The target is an acyl carrier protein from Actinomycetes.

Target sequence: MTTQPTDLDTLEKLVIQQIEEETGHQNVTLAGKLNELDMDSLTFSEVLMNLERQLGVGLDLVETFEINRDTSVADLLRAISAEL

Starting nanobody, numbered sequentially along the chain: QVQLQESGGGLVQPGGSLRLSCAASGSISSNDAVGWYRQAPGKQREPVAISARRGHILYAEPVKGRFTISRDNAQNKVYLQMNSLKPEDTAVYYCWLEKAGSPSASWGQGTQVTVSS

In silico complex, binder last:
């Protein structure tokens, strides 16, 4: 099943939901740092795969999106939105 | 690094319109994502309108139907037409560009939009 978000608010909720589901963290916010949310490379790949399935688009971010200690959920949301 | 400069902000009455412009120092191709973010006092910067690299256009719910993003790649410009403005639209508006193949953003310095009667 593919569901395209109709707006940015829906995309944000989807991204946060996938992060919470794959990491086990709760109350994730846009300011959250990915490295503090236990976002290792496997978890990141799983989040992206789930989002690709739901969005119906390739998110070739595993090799291009850099995660460092300053990288936030907002940064990831921005990168995903750019790929649509 | 492409540099971005916004213009077109100002003070406008509720129900009015403004057209924001963003000039880029380098080329904008059809495969680049462009957009507009805004930051109201005491809030985090939030996306307003995005013209993504695969052609999908997304708007924030509060602006859907009132704002229109467009781009002129030949002149390296991005625009935001803002109609039916509300006091809730008061914010600094930032132009944003993300080049294809490199998910890192370029940001403008921002232009103030104030909607007040």
């Amino acid at each position: 099943m593919t569901t395209q978000p109709t707006d940015l608010d829906t995309l944000e909720k989807l991204v946060i939901q996938q992060i919470e589901e794959e990491t086990g963290h709760q109350n994730v916010t846009l300011a959250g740092k990915l490295n503090e949310l236990d976002m290792d490379s496997l978890t990141f790949s799983e989040v992206l795969m789930n989002l690709e399935r739901q969005l119906g688009v390739g998110l070739d971010l595993v090799e291009t999106f850099e995660i460092n200690r300053d990288t936030s959920v907002a940064d990831l949301l921005r990168a995903i939105s750019a790929e649509l | 690094q492409v540099q971005l400069q916004e213009s077109g902000g100002g003070l406008v009455q509720p129900g009015g319109s403004l057209r924001l412009s963003c000039a880029a120092s380098g080329s904008i191709s059809s495969n680049d994502a462009v957009g507009w973010y805004r930051q109201a006092p005491g809030k985090q910067r939030e996306p307003v309108a995005i013209s993504a690299r695969r052609g999908h256009i997304l708007y924030a719910e509060p602006v859907k139907g009132r704002f229109t993003i467009s781009r002129d790649n030949a002149q390296n410009k991005v625009y935001l037409q803002m109609n039916s403005l509300k006091p809730e639209d008061t914010a600094v508006y930032y132009c944003w560009l993300e080049k294809a193949g490199s998910p890192s953003a370029s940001w403008g310095q921002g232009t103030q939009v104030t909607v007040s009667s």

Every structure and binding effect described here comes from computation, not measurement.

## Glutamate at 33

In the starting design, our first reference, Ala33 of CDR1 rests against the target's Ala82. What does A33E do? It is predicted to be strongly deleterious, and the mutant cannot be placed reliably on the target. A snug, nonpolar spot probably has no room for a longer, charged side chain.

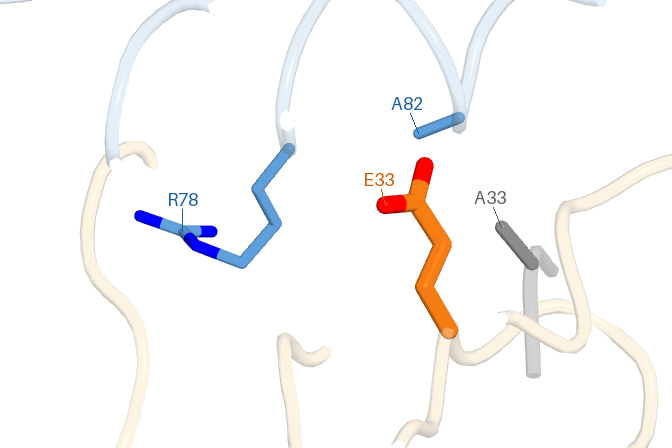
A33E beside target Arg78 and Ala82, with the old side chain in gray, the new one in orange and target residues in blue. Only one of the repeated predictions is pictured each time, with dashes for its possible hydrogen bonds; the text counts only contacts that most of the models share.

## Phenylalanine at 55

How does G55F fare, replacing a CDR2 glycine that only grazes the target's Leu84? It is computed to be unfavorable. The ring adds no real contact, while the binder's Arg54 loses its salt bridge to target Glu83 and its hydrogen bond to the Gly58 backbone. The loop may need glycine's flexibility.

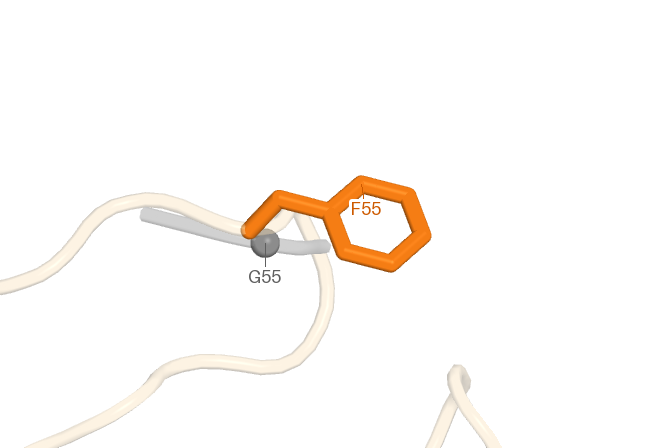
G55F, with no target residue near enough to be drawn.

## Isoleucine at 59

Tyr59 in CDR2 forms a backbone-to-backbone hydrogen bond with the target's Leu8. Does Y59I make a difference? It is predicted to be neutral, so the reference stays. Nearby contacts shuffle, but isoleucine keeps that bond, which suggests that the main chain does the work here.

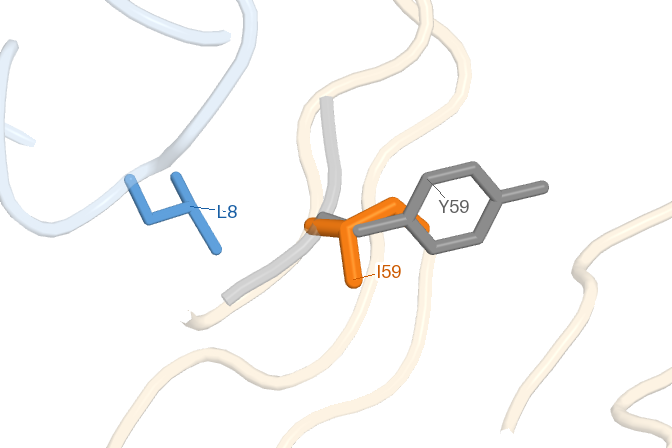
Y59I next to target Leu8.

## Tyrosine at 50

Ile50 in CDR2 leans on the target's Leu8. What happens with I50Y? The mutation is predicted to destabilize the complex severely, leaving no dependable binding mode. A long, rigid ring likely crowds a space that suits a compact aliphatic group.

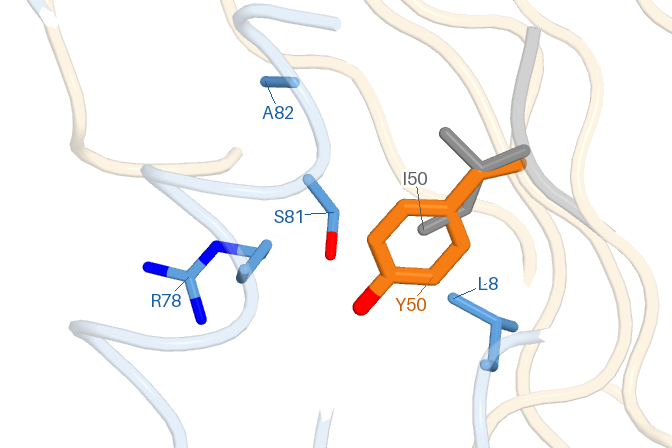
I50Y among target Leu8, Arg78, Ser81 and Ala82.

## Asparagine at 58, isoleucine at 98

Leu58 in CDR2 lies against the target's Asp7 and Leu8, and Glu98 in CDR3 forms a salt bridge with its Arg78. What do L58N and E98I do together? The pair is computed to be highly unfavorable, with no trustworthy docked structure. Losing a hydrophobic contact or a charge pair could be responsible, and this mutant cannot separate the two.

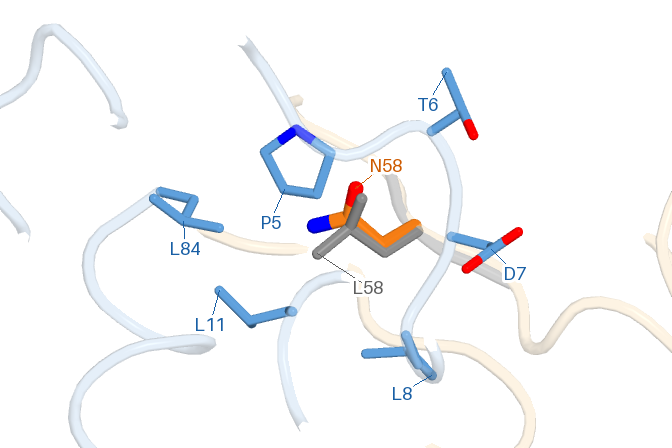
L58N laid onto the reference pose, near target residues Pro5 to Leu8, Leu11 and Leu84.

## Phenylalanine at 58, isoleucine at 103

Next, L58F changes the same leucine, and P103I replaces a CDR3 proline that touches the target's Thr64. How does this combination behave? It is predicted to bind much more weakly. Both new residues reach further, Phe58 to target Leu84 and Ile103 to Phe65 and Glu66. However, the binder's Trp96 leaves target Ala82, and its Glu98 sits near the like-charged Glu83. The larger side chains may shift the fit, though neither can be blamed alone.

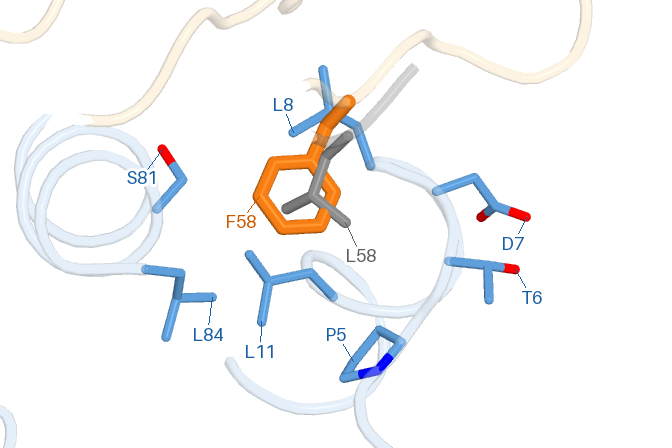
L58F with target residues Pro5 to Leu8, Leu11, Ser81 and Leu84.

## Phenylalanine at 29, tyrosine at 56

Ser29 in CDR1 has no lasting target contact, whereas His56 in CDR2 lies against the target's terminal Leu84 and shares a backbone hydrogen bond with it. What comes of S29F plus H56Y? The pair is predicted to be beneficial and becomes the reference. Tyr56 keeps both interactions, Phe29 stays off the interface, and the binder's Lys64 gains a salt bridge to target Asp7. Tyrosine may cover the leucine better, but the mutations are not tested separately.

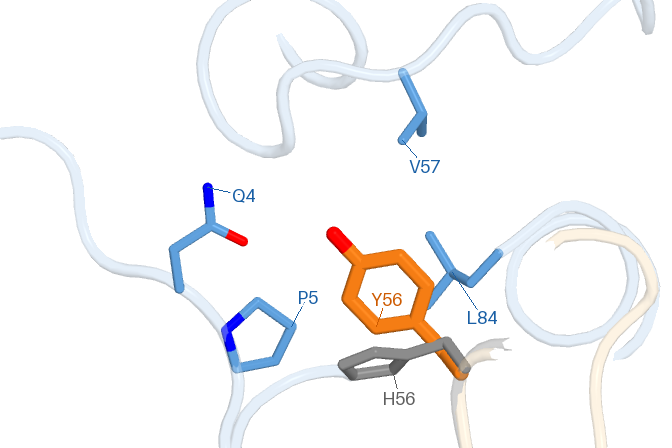
H56Y near target Gln4, Pro5, Val57 and Leu84.

## Phenylalanine at 96

Trp96 in CDR3 spans the target's Arg78 and Ala82. What is the effect of W96F? The mutant is predicted to bind more weakly. Phenylalanine only brushes Arg78 and no longer reaches Ala82, so the breadth of the indole ring seems to matter.

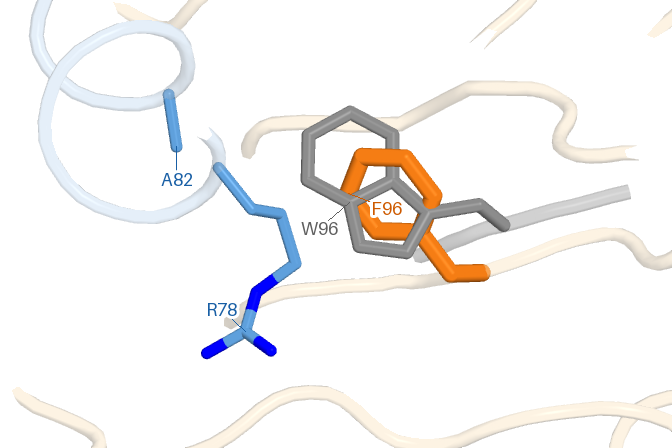
W96F facing target Arg78 and Ala82.

## Tryptophan at 55

The binder's Gly55 still just skims target Leu84. How about G55W? This is computed to be unfavorable. Tryptophan gains no real contact, and the neighboring Tyr56 loses its backbone bond to Leu84. As with phenylalanine, a bulky residue appears to disturb the loop for no return.

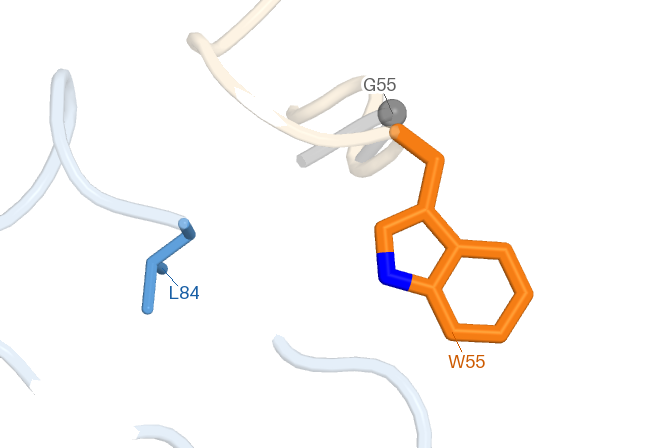
G55W beside target Leu84.

## Tryptophan at 55, threonine at 58

What if that same G55W is joined by L58T, which replaces the leucine resting on target Leu8? The combination is predicted to be strongly deleterious, and no credible complex emerges. Since G55W alone costs less, the shorter, more polar threonine probably adds to the damage.

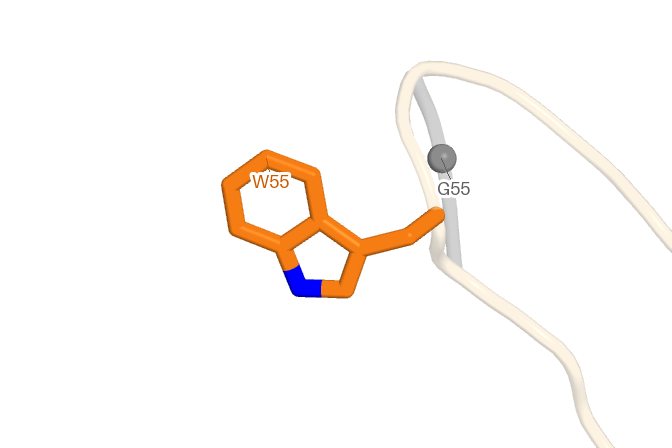
G55W laid onto the reference pose, with no target residue close enough to show.

## Leucine at 104

Ser104 in CDR3 makes only glancing contact with the target's Arg78. Does S104L change anything? It is predicted to stabilize the complex and is carried into the reference. Leucine finds no steady partner on the target in this mutant, so the contacts do not explain the gain.

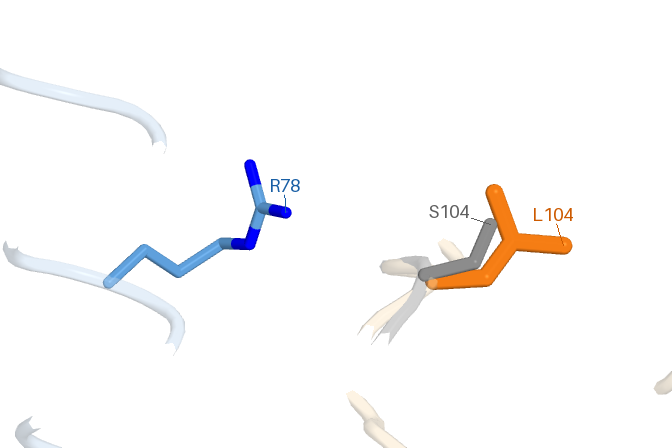
S104L near target Arg78.

## Serine at 98

The binder's Glu98 pairs with target Arg78 and now also touches Ala82. What follows from E98S? The mutant is predicted to bind more tightly and becomes the reference. The salt bridge is gone, and serine hardly reaches Arg78. Instead, framework Tyr37 lies against that arginine and hydrogen-bonds to the target backbone at Ala74 and Arg78. In CDR3, Pro103 moves from target Thr64 to Leu61 and Phe65, and Leu104 also meets Phe65. The smaller residue may let the binder settle differently against the helix, outweighing the lost charge pair.

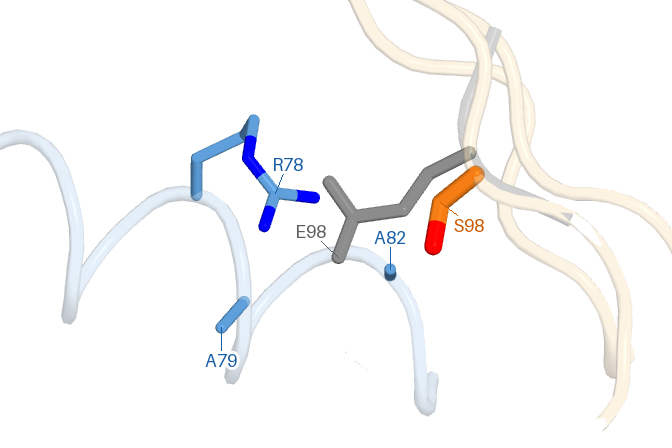
E98S opposite target Arg78, Ala79 and Ala82.

## Tyrosine at 53

Arg53 in CDR2 contacts the target's Ala82 and Glu83, with a backbone hydrogen bond to the former and a salt bridge to the latter. How does R53Y compare? It is computed to be unfavorable. Tyrosine preserves the packing and the backbone bond but cannot form the salt bridge, the likeliest cost. The binder's Pro103 and Leu104 also slip off target Leu61 and Phe65, respectively.

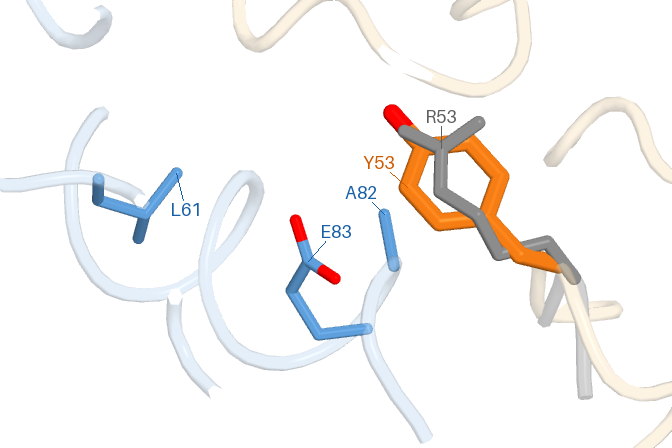
R53Y with target Leu61, Ala82 and Glu83.

## Glutamine at 103

Besides touching target Leu61 and Phe65, the binder's Pro103 hydrogen-bonds to Arg78 through its backbone. What does P103Q bring? It is predicted to destabilize the complex greatly. Glutamine retains those contacts and adds a hydrogen bond to the target's Thr64 backbone, but the binder's Leu104 loses Phe65. Proline's rigidity may be worth more than the extra bond.

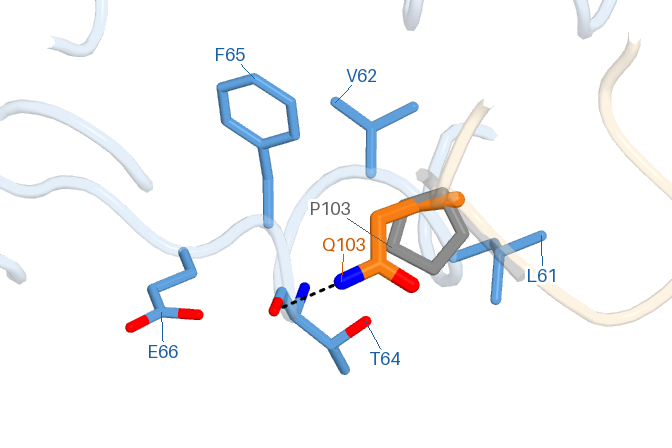
P103Q alongside target Leu61, Val62, Thr64, Phe65 and Glu66.

## Glycines at 102 and 104

In CDR3, Ser102 grazes the target's Leu61 and Leu104 rests on its Phe65. How do S102G and L104G fare together? They are predicted to be highly deleterious. Neither glycine holds a target contact. The loop loses hydrophobic surface and probably becomes floppier, though each mutation's share is unknown.

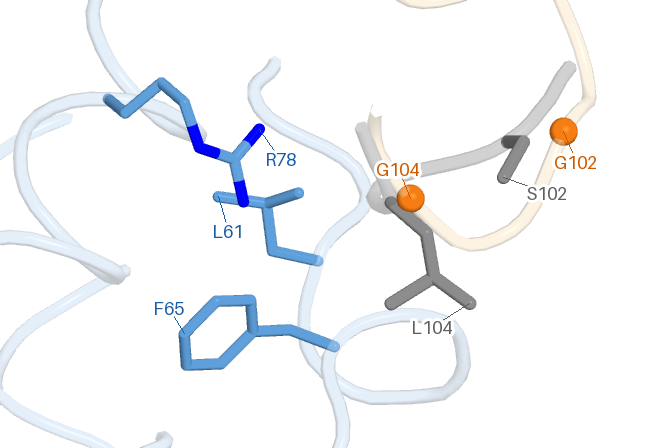
S102G and L104G near target Leu61, Phe65 and Arg78.

## Aspartate at 58

The binder's Leu58 now lies along target Thr6, Asp7 and Leu8. What does L58D do on its own? It is computed to be very unfavorable, with no reliable placement of the binder. Aspartate gives up hydrophobic contact and would bring negative charge near Asp7. A need for leucine's shape and nonpolar character would also fit the earlier mutants with asparagine, threonine and phenylalanine here.

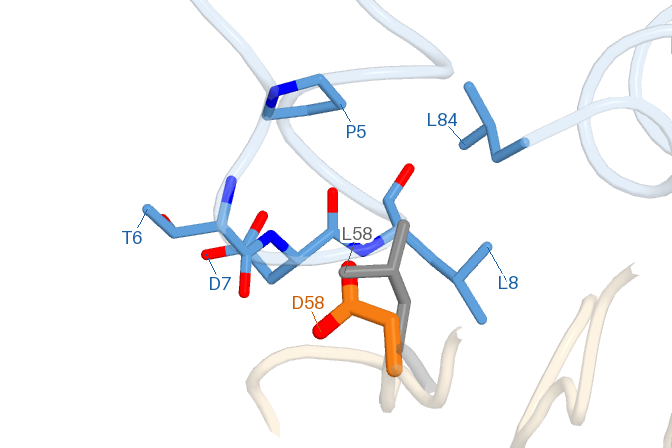
L58D laid onto the reference pose, near target residues Pro5 to Leu8 and Leu84.

## Tyrosine at 96

Trp96 of the binder still covers target Arg78 and Ala82. What about W96Y? This mutant is predicted to bind far more weakly. Tyrosine holds Arg78 but loses Ala82, while the binder's Tyr37 loses its hydrogen bonds to the target backbone. Like phenylalanine, it seems too narrow to stand in for tryptophan.

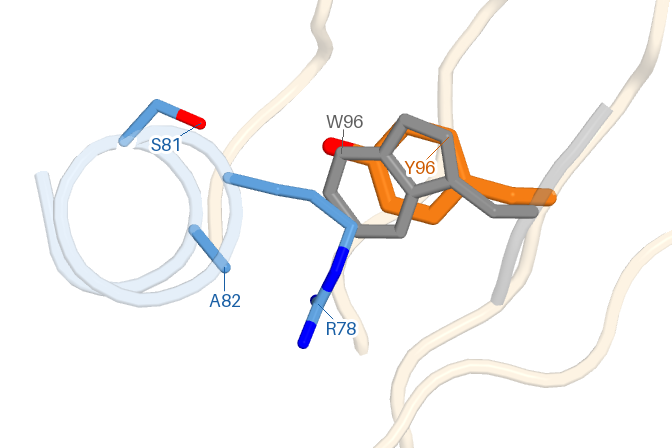
W96Y facing target Arg78, Ser81 and Ala82.

## Proline at 99, serine at 104

Lys99 in CDR3 has no persistent target contact, while Leu104 touches the target's Phe65. What is the result of K99P with L104S? The pair is predicted to be neutral and is not adopted. Pro99 stays off the target, and Ser104 only skims Arg78. Proline might stiffen the loop enough to offset the lost contact, or leucine may matter less in this version of the binder.

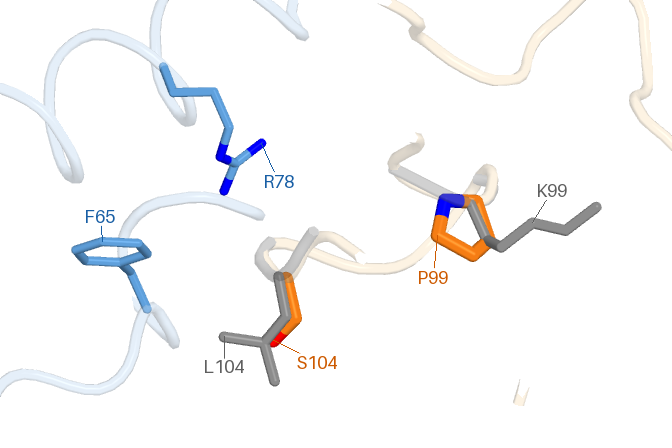
K99P and L104S with target Phe65 and Arg78.

## Tryptophan at 59

The binder's Tyr59 still hydrogen-bonds to target Leu8, backbone to backbone. How does Y59W play out? It is predicted to be strongly deleterious. That bond survives, but the binder's Leu58 and Lys64 lose their hold on target Thr6, and Lys64 loses its salt bridge to Asp7. Since isoleucine was tolerated, the likely problem is excess bulk disturbing these neighbors.

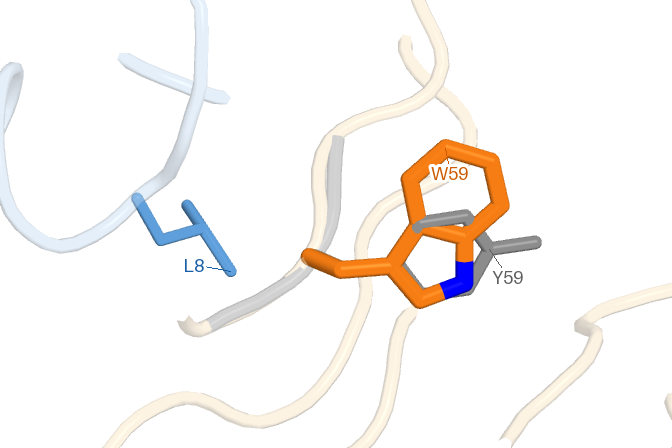
Y59W next to target Leu8.

## What this target wants

The best design carries S29F, H56Y, E98S and S104L. It is predicted to bind much more tightly than the start, with a confidently modelled interface.

Final nanobody: QVQLQESGGGLVQPGGSLRLSCAASGSIFSNDAVGWYRQAPGKQREPVAISARRGYILYAEPVKGRFTISRDNAQNKVYLQMNSLKPEDTAVYYCWLSKAGSPLASWGQGTQVTVSS

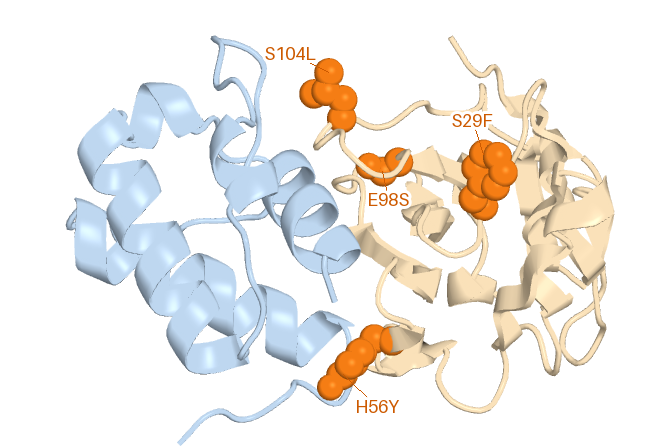
The final complex, with the target in pale blue, the binder in pale orange and side chains that differ from the start as orange spheres.

Against the target's C-terminal helix, around Arg78 and Ala82, the predictions favor a binder with broad Trp96, small Ala33 and Ser98, which appears to let Tyr37 bond to the helix backbone. A salt bridge from position 98 is dispensable, whereas the one from Arg53 to target Glu83 seems worth keeping. At the target's terminal Leu84, they favor Tyr56, tested only together with Phe29, with glycine beside it at 55.

Around the target's Leu8, the preference is for aliphatic Ile50 and Leu58, plus a backbone hydrogen bond from position 59, where tyrosine or isoleucine serves. The target's Leu61 and Phe65 are best met by a CDR3 that keeps Pro103, with more qualified support for Leu104.

The predictions argue against glutamate at 33, aspartate and probably other polar residues at 58, aromatic bulk at 50 or 55, tryptophan at 59, smaller rings at 96, and paired glycines at 102 and 104. Extra contacts alone are a poor guide: the mutants that extend the reach of position 103 are both computed to be much less favorable.